User: How can a nanobody grip a helical surface where acidic side chains, which are costly to take out of water, sit among hydrophobic ones? The target is a Syf1-like pre-mRNA-splicing factor HAT-repeat protein from Protostomia, possibly just one domain of it.

Target: MPRIWLDNCEFLMSQGLITRTRRTFDRALRALPITQHPRIWPLYIKFVRMYDLKETAVRVYRRYLKVRWHRIGSLDFRV

Starting nanobody: QVQLVESGGGSAQPGGSLRLSCAVSGSIIAIRYRGWFRQAPGKQRELVARIRVFYDTENYADSVKGRFTISRDNGWNTVYLQSNSLKPEDSAVYYCNVRKYGSSPYYYEDYWGQGTQVTVSS

Here is the predicted structure of the unmutated complex.
């Protein structure tokens, strides 16, 4: 269930546990069917922005904006 | 060890506006919600508006939707309540609230300010 994963991620974010939070988001995406992933991405994106995780942000935006982001000439990624 | 200081309360005419502010000091980690509650004489304390910190999403009581706006500064040091189109039924003591996580995702600790009186003439 996305809610349980999101509740844990929110808690871990609040504790400043960056590595555990990232791993928990990634596990949520692996455990949940792709139809539920839109429930996860909004909080995951806020997490990567909040902690300025540039490398993780590239992976997350690529996964989230898959088609448009791979066309780099037409999409300018700015922080 | 969170301390909350409200300001901006007072008297208003029907249709008027007031802007409430709540400054936080002390430990600001582990916060889940920042918001405003109110309590009129003889009534239970009720939610007015709150922001879920990590989603940055707002919730409003039905009685204030479209009239009140909650906002915050970028650092979450101050939370505001812009109260427009005030009605006599909005008269109450307004409390700033912080809800923090306890030891697990499902336990919370509430911190309250001293309250600020809002009085709207009938």
């Amino acid at each position: 269930m996305p809610r349980i994963w999101l509740d844990n991620c929110e808690f871990l974010m609040s504790q400043g546990l960056i590595t555990r939070t990232r791993r928990t988001f990634d596990r949520a995406l692996r455990a949940l069917p792709i139809t539920q992933h839109p429930r996860i991405w909004p909080l995951y994106i806020k997490f990567v922005r909040m902690y300025d995780l540039k490398e993780t942000a590239v992976r997350v935006y690529r996964r989230y904006l898959k088609v448009r982001w791979h066309r780099i000439g037409s999409l300018d990624f700015r922080v | 060890q969170v301390q909350l200081v409200e300001s901006g309360g007072g008297s208003a005419q029907p249709g008027g506006s007031l802007r409430l502010s709540c400054a936080v000091s002390g430990s600001i980690i582990a916060i889940r919600y920042r918001g405003w509650f109110r309590q009129a004489p003889g009534k239970q304390r009720e939610l007015v508006a709150r922001i879920r910190v990590f989603y940055d999403t707002e919730n409003y009581a039905d009685s204030v939707k479209g009239r009140f706006t909650i906002s915050r500064d970028n650092g979450w040091n101050t939370v505001y309540l812009q109260s427009n189109s005030l009605k006599p039924e909005d008269s109450a003591v307004y409390y700033c609230n912080v809800r923090k996580y306890g030891s697990s995702p499902y336990y919370y600790e509430d911190y309250w300010g001293q309250g600020t009186q809002v009085t709207v003439s009938s």

Expert: Generally, by giving the acids polar partners while covering the hydrophobic groups. Here that means target D7 and E10, among F11, M13, L43 and M50. All structures and binding changes discussed are computed, not measured. Numbering runs sequentially along each chain, not by an antibody scheme.

User: Does the binder's A30->G mutant weaken or strengthen association with the target?

Expert: It is predicted to strengthen it. This CDR1 position keeps its backbone-to-backbone hydrogen bond with target S14, while binder I29 gains contact with target Q15 and binder P105 with target N8. Removing the methyl may let the loop settle better. This mutant becomes the incumbent, the best so far and the basis for further changes.

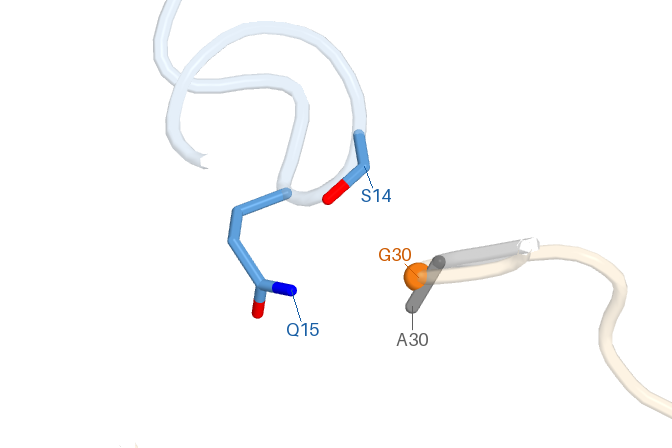
A30->G is shown near target S14 and Q15, with the old side chain gray, the new one orange and target residues blue. Here and below, any dashes link polar atoms that lie close in one sampled model; a bond that most other predictions lack is treated as absent in the text.

User: What's the verdict on Y55->L?

Expert: Unfavourable, with weaker predicted binding. The CDR2 tyrosine lies against target E10 and L43, whereas leucine keeps only L43. Binder P105 picks up target D7, apparently too little to replace the ring's broader coverage.

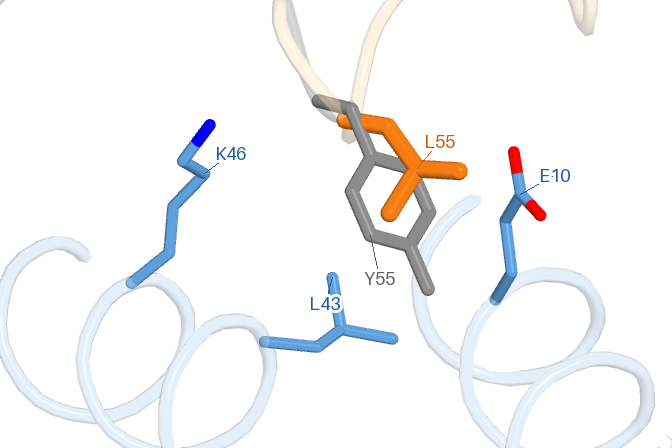
Y55->L is shown with target E10, L43 and K46, the old binder overlaid on the new pose.

User: Would F54->V be a step backward?

Expert: No, a predicted step forward. In CDR2, valine retains phenylalanine's contacts with target E10, M13 and S14 but gives up M50. A compact hydrophobic group may fit more comfortably, though the contacts alone don't explain the gain. The incumbent is now A30->G/F54->V.

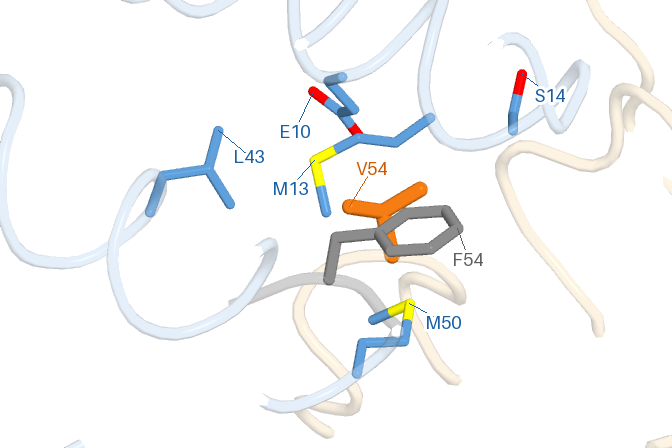
F54->V is shown with target E10, M13, S14, L43 and M50.

User: Assess whether Y106->T damages binding.

Expert: It does; predicted binding suffers. The incumbent's CDR3 tyrosine rests against target D7 and hydrogen-bonds to it, while threonine, probably too short, makes no lasting contact. Binder P105 also loses target N8, although binder Y55 gains a backbone hydrogen bond with target K46.

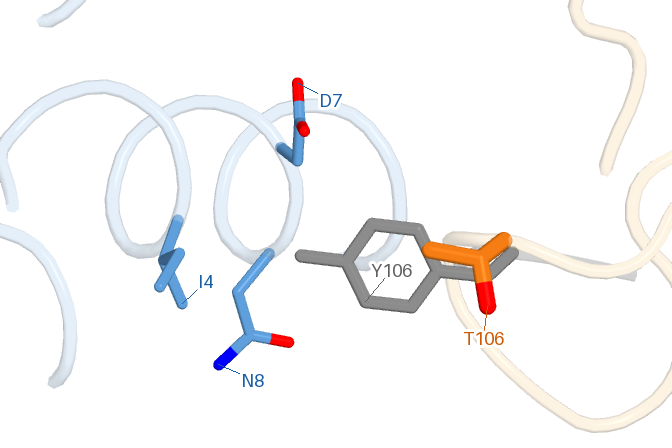
Y106->T is shown with target I4, D7 and N8.

User: Does S104->V strengthen or weaken the complex?

Expert: It weakens it greatly in the prediction. The CDR3 serine only grazes target F11, and the valine mutant cannot be placed reliably. Branching might disturb the loop, but that slight contact explains little.

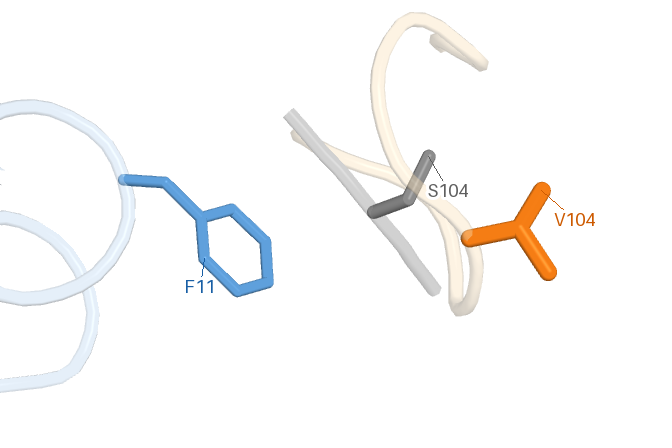
S104->V is overlaid on the earlier pose beside target F11.

User: Does G102->K weaken or strengthen the association?

Expert: It is expected to weaken it sharply. This CDR3 glycine sits at the edge of target F11; with lysine, no dependable binding arrangement emerges. The loop may lack room for a long, charged side chain.

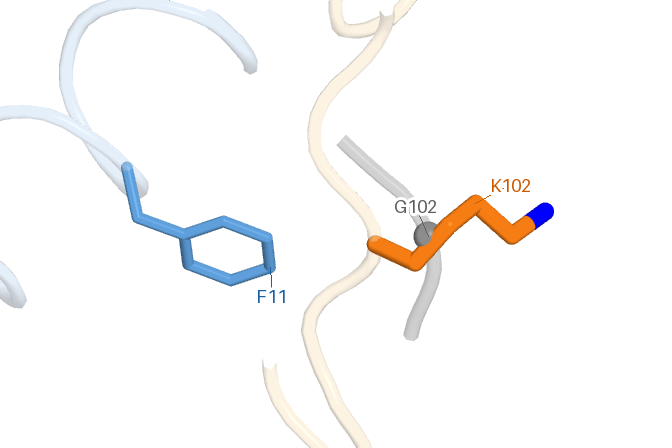
G102->K is overlaid on the earlier pose beside target F11.

User: What's the verdict on Y101->G?

Expert: Very unfavourable, with much weaker modelled binding. The CDR3 tyrosine hydrogen-bonds to target E10 and lies against E10, F11 and S14, serving both polar and hydrophobic needs. Glycine offers neither hydroxyl nor ring, and the mutant's placement is uncertain.

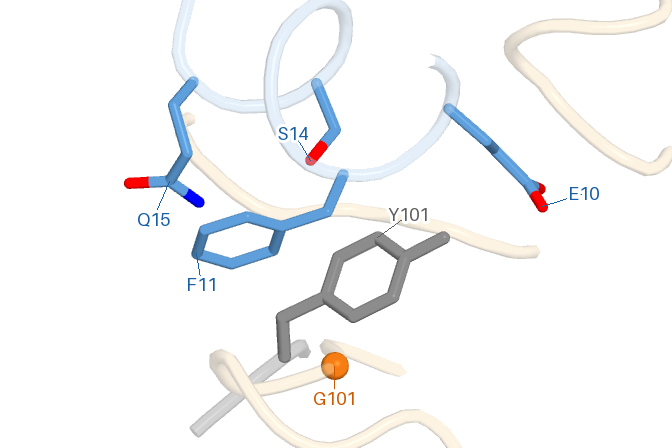
Y101->G is shown with target E10, F11, S14 and Q15.

User: Would R52->K be a step backward?

Expert: Yes, predicted binding worsens greatly. Lysine preserves this CDR2 position's salt bridge with target E10, and binder Y55 gains a hydrogen bond there. However, binder R32 loses its own bridge to E10, and binder V54 loses target E10 and M13. Arginine's broad guanidinium group may organize its neighbours in a way charge alone cannot.

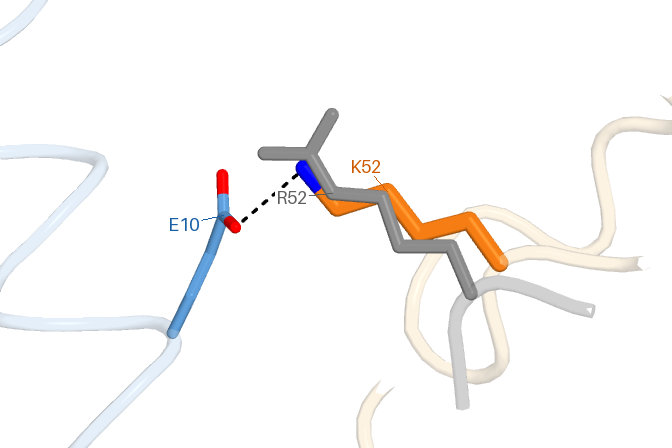
R52->K is shown with target E10.

User: Assess whether I31->L damages binding.

Expert: It doesn't; computed binding is about stable. Both residues merely brush target S14 from CDR1, consistent with their similar size and hydrophobicity. The incumbent keeps isoleucine.

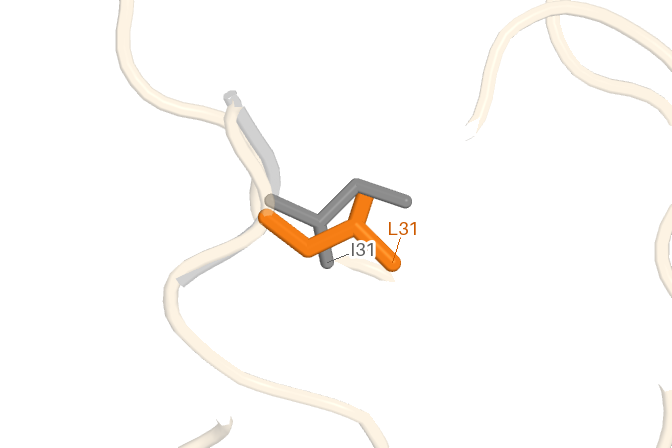
I31->L is shown with no target residue close enough to draw.

User: Does I31->K strengthen or weaken the complex?

Expert: It weakens the modelled complex severely, leaving no trustworthy pose. Isoleucine's faint contact with target S14 hardly accounts for that. Perhaps it supports the binder's own loop, a role poorly suited to a charged residue.

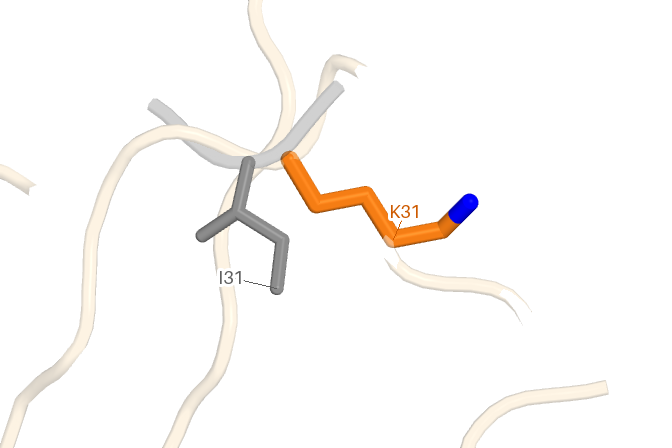
I31->K is overlaid on the earlier pose, with no target residue close enough to draw.

User: Does Y106->H weaken or strengthen the association?

Expert: Neither, by the prediction. Histidine loses the hydrogen bond to target D7 but still leans against that residue. Considering threonine too, a ring reaching D7 seems more important than the bond. The incumbent retains tyrosine.

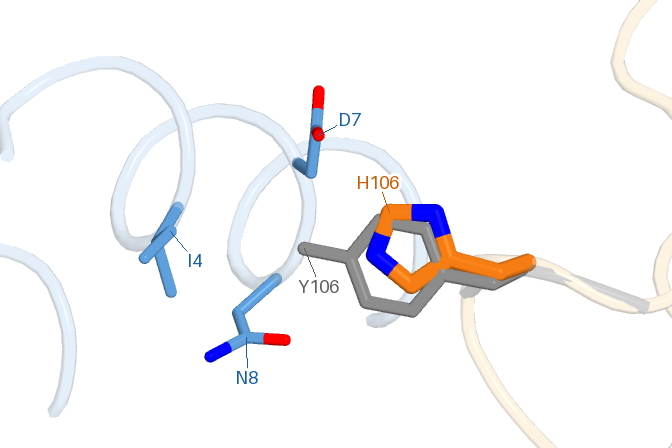
Y106->H is shown with target I4, D7 and N8.

User: What's the verdict on Y101->M?

Expert: Strongly unfavourable for predicted binding, with no convincing pose. Methionine is hydrophobic, but cannot reproduce tyrosine's hydrogen bond to target E10 or its flat face against F11 and S14. Which loss matters more remains unresolved.

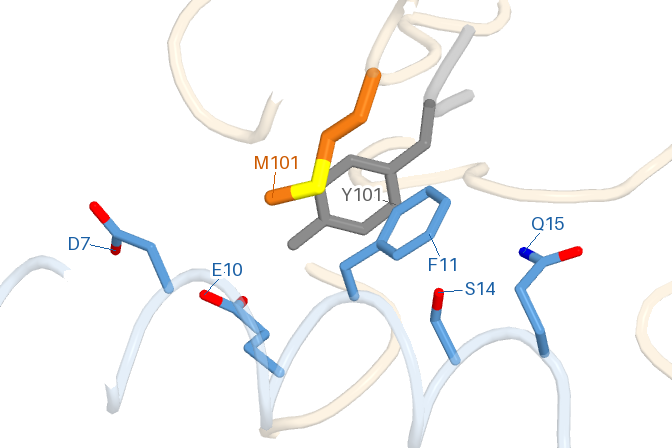
Y101->M is shown with target D7, E10, F11, S14 and Q15.

User: Would G102->S be a step backward?

Expert: Yes, a large one in the prediction. Even this small addition near target F11 leaves the complex poorly defined. Since lysine does likewise, the loop may need glycine's backbone freedom or its lack of a side chain.

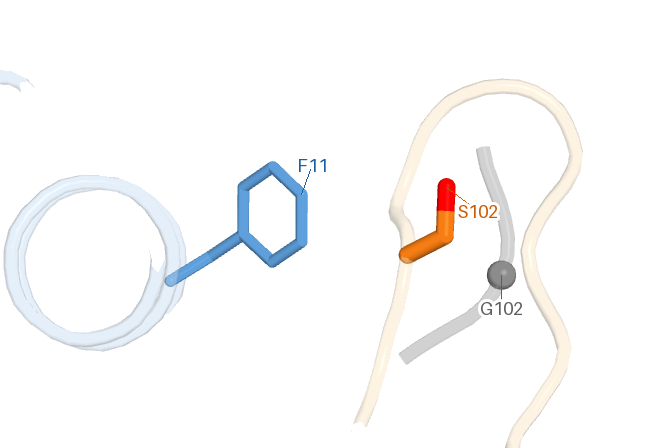
G102->S is shown with target F11.

User: Assess whether R52->Y damages binding.

Expert: It does; expected binding suffers badly. The salt bridge with target E10 disappears, and tyrosine finds no persistent target contact. A neutral ring seems a poor substitute beside this acid.

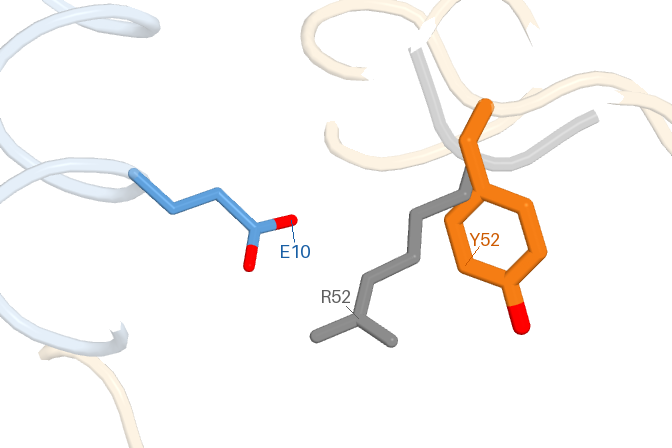
R52->Y is shown with target E10.

User: Does Y55->D strengthen or weaken the complex?

Expert: It is predicted to weaken it drastically, and no reliable arrangement remains. Aspartate removes the ring covering target E10 and L43, and plausibly puts a repelling charge near E10.

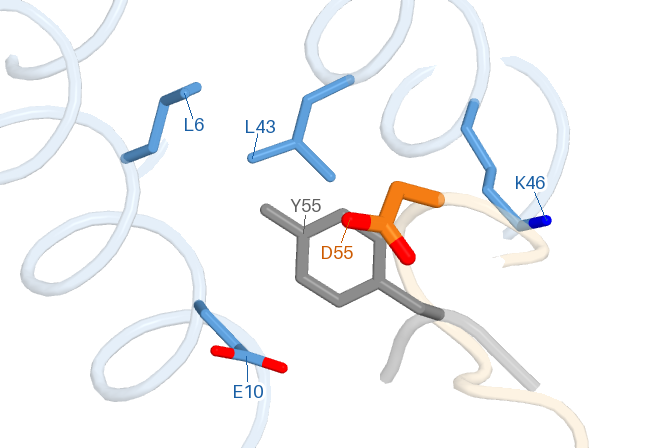
Y55->D is shown with target L6, E10, L43 and K46.

User: Does R52->H weaken or strengthen the association?

Expert: It weakens the computed association greatly, leaving the binder's position unclear. Histidine is shorter than arginine and mostly uncharged at neutral pH, so probably cannot sustain the bridge to target E10.

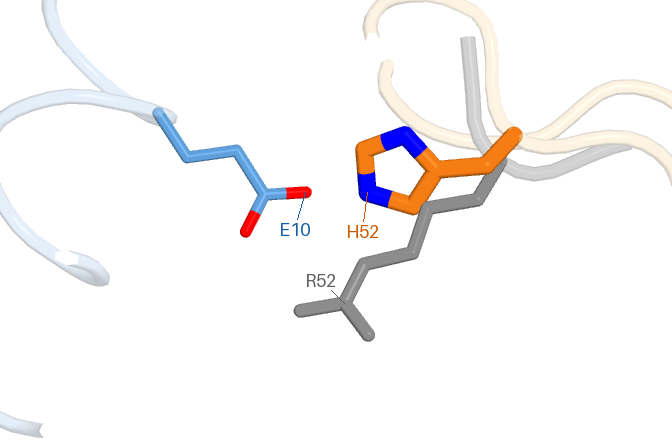
R52->H is overlaid on the earlier pose beside target E10.

User: What's the verdict on V54->G?

Expert: Unfavourable, with far weaker predicted binding and no credible pose. Glycine removes the side chain meeting target E10, M13 and S14. Shrinking from phenylalanine to valine helps, but some hydrophobic bulk appears necessary.

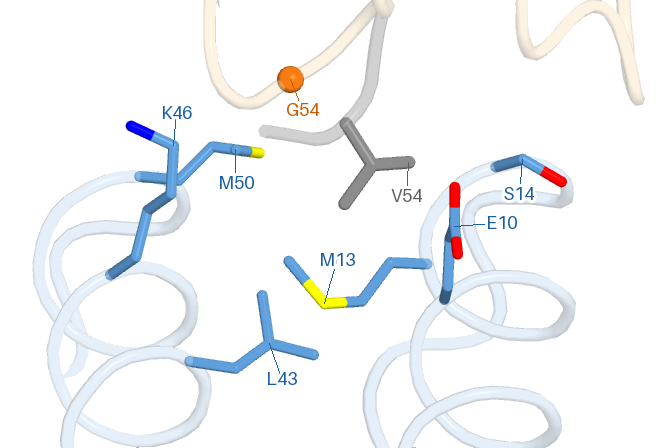
V54->G is overlaid on the earlier pose with target E10, M13, S14, L43, K46 and M50.

User: Would I31->Y be a step backward?

Expert: Yes, modelled binding worsens greatly, and the mutant has no well-defined placement. The marginal contact with target S14 offers little explanation. With leucine tolerated and lysine not, the position seems to prefer a medium aliphatic side chain.

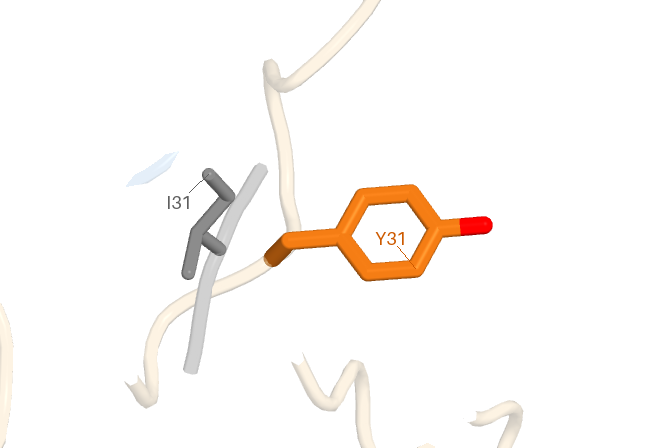
I31->Y is overlaid on the earlier pose, with no target residue close enough to draw.

User: Which design is best overall, and what does this target want?

Expert: A30->G/F54->V is best. It is predicted to bind far better than the starting nanobody, with moderate confidence in the interface.

Final sequence: QVQLVESGGGSAQPGGSLRLSCAVSGSIIGIRYRGWFRQAPGKQRELVARIRVVYDTENYADSVKGRFTISRDNGWNTVYLQSNSLKPEDSAVYYCNVRKYGSSPYYYEDYWGQGTQVTVSS

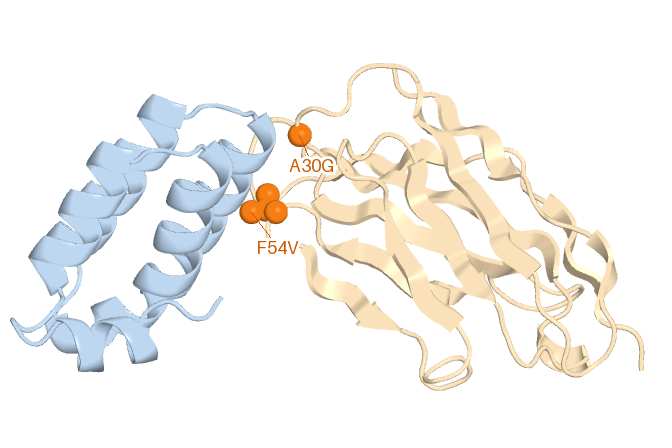
The whole final complex is shown, with the target pale blue, the binder pale orange and side chains differing from the start as orange spheres.

The predictions favor an interface centred on target E10, with salt bridges from binder R32 and R52 and a hydrogen bond from binder Y101, whose ring also covers target F11 and S14. Around that centre, they favor compact, hydrophobic valine at binder 54 against target M13, tyrosine at 55 spanning target E10 and L43, and tyrosine or histidine at 106 against target D7. Binder P105 adds contact with target D7, N8 and F11. In CDR1, glycine is preferred to alanine at 30, where the backbone bonds to target S14, and binder I29 meets target Q15.

The predictions argue against replacing binder R52, even with lysine, removing the ring at 55, 101 or 106, or stripping 54 to glycine. Lightly touching binder positions also need care: keep glycine at 102, serine rather than valine at 104, and isoleucine or leucine at 31, avoiding charge or aromatic bulk there.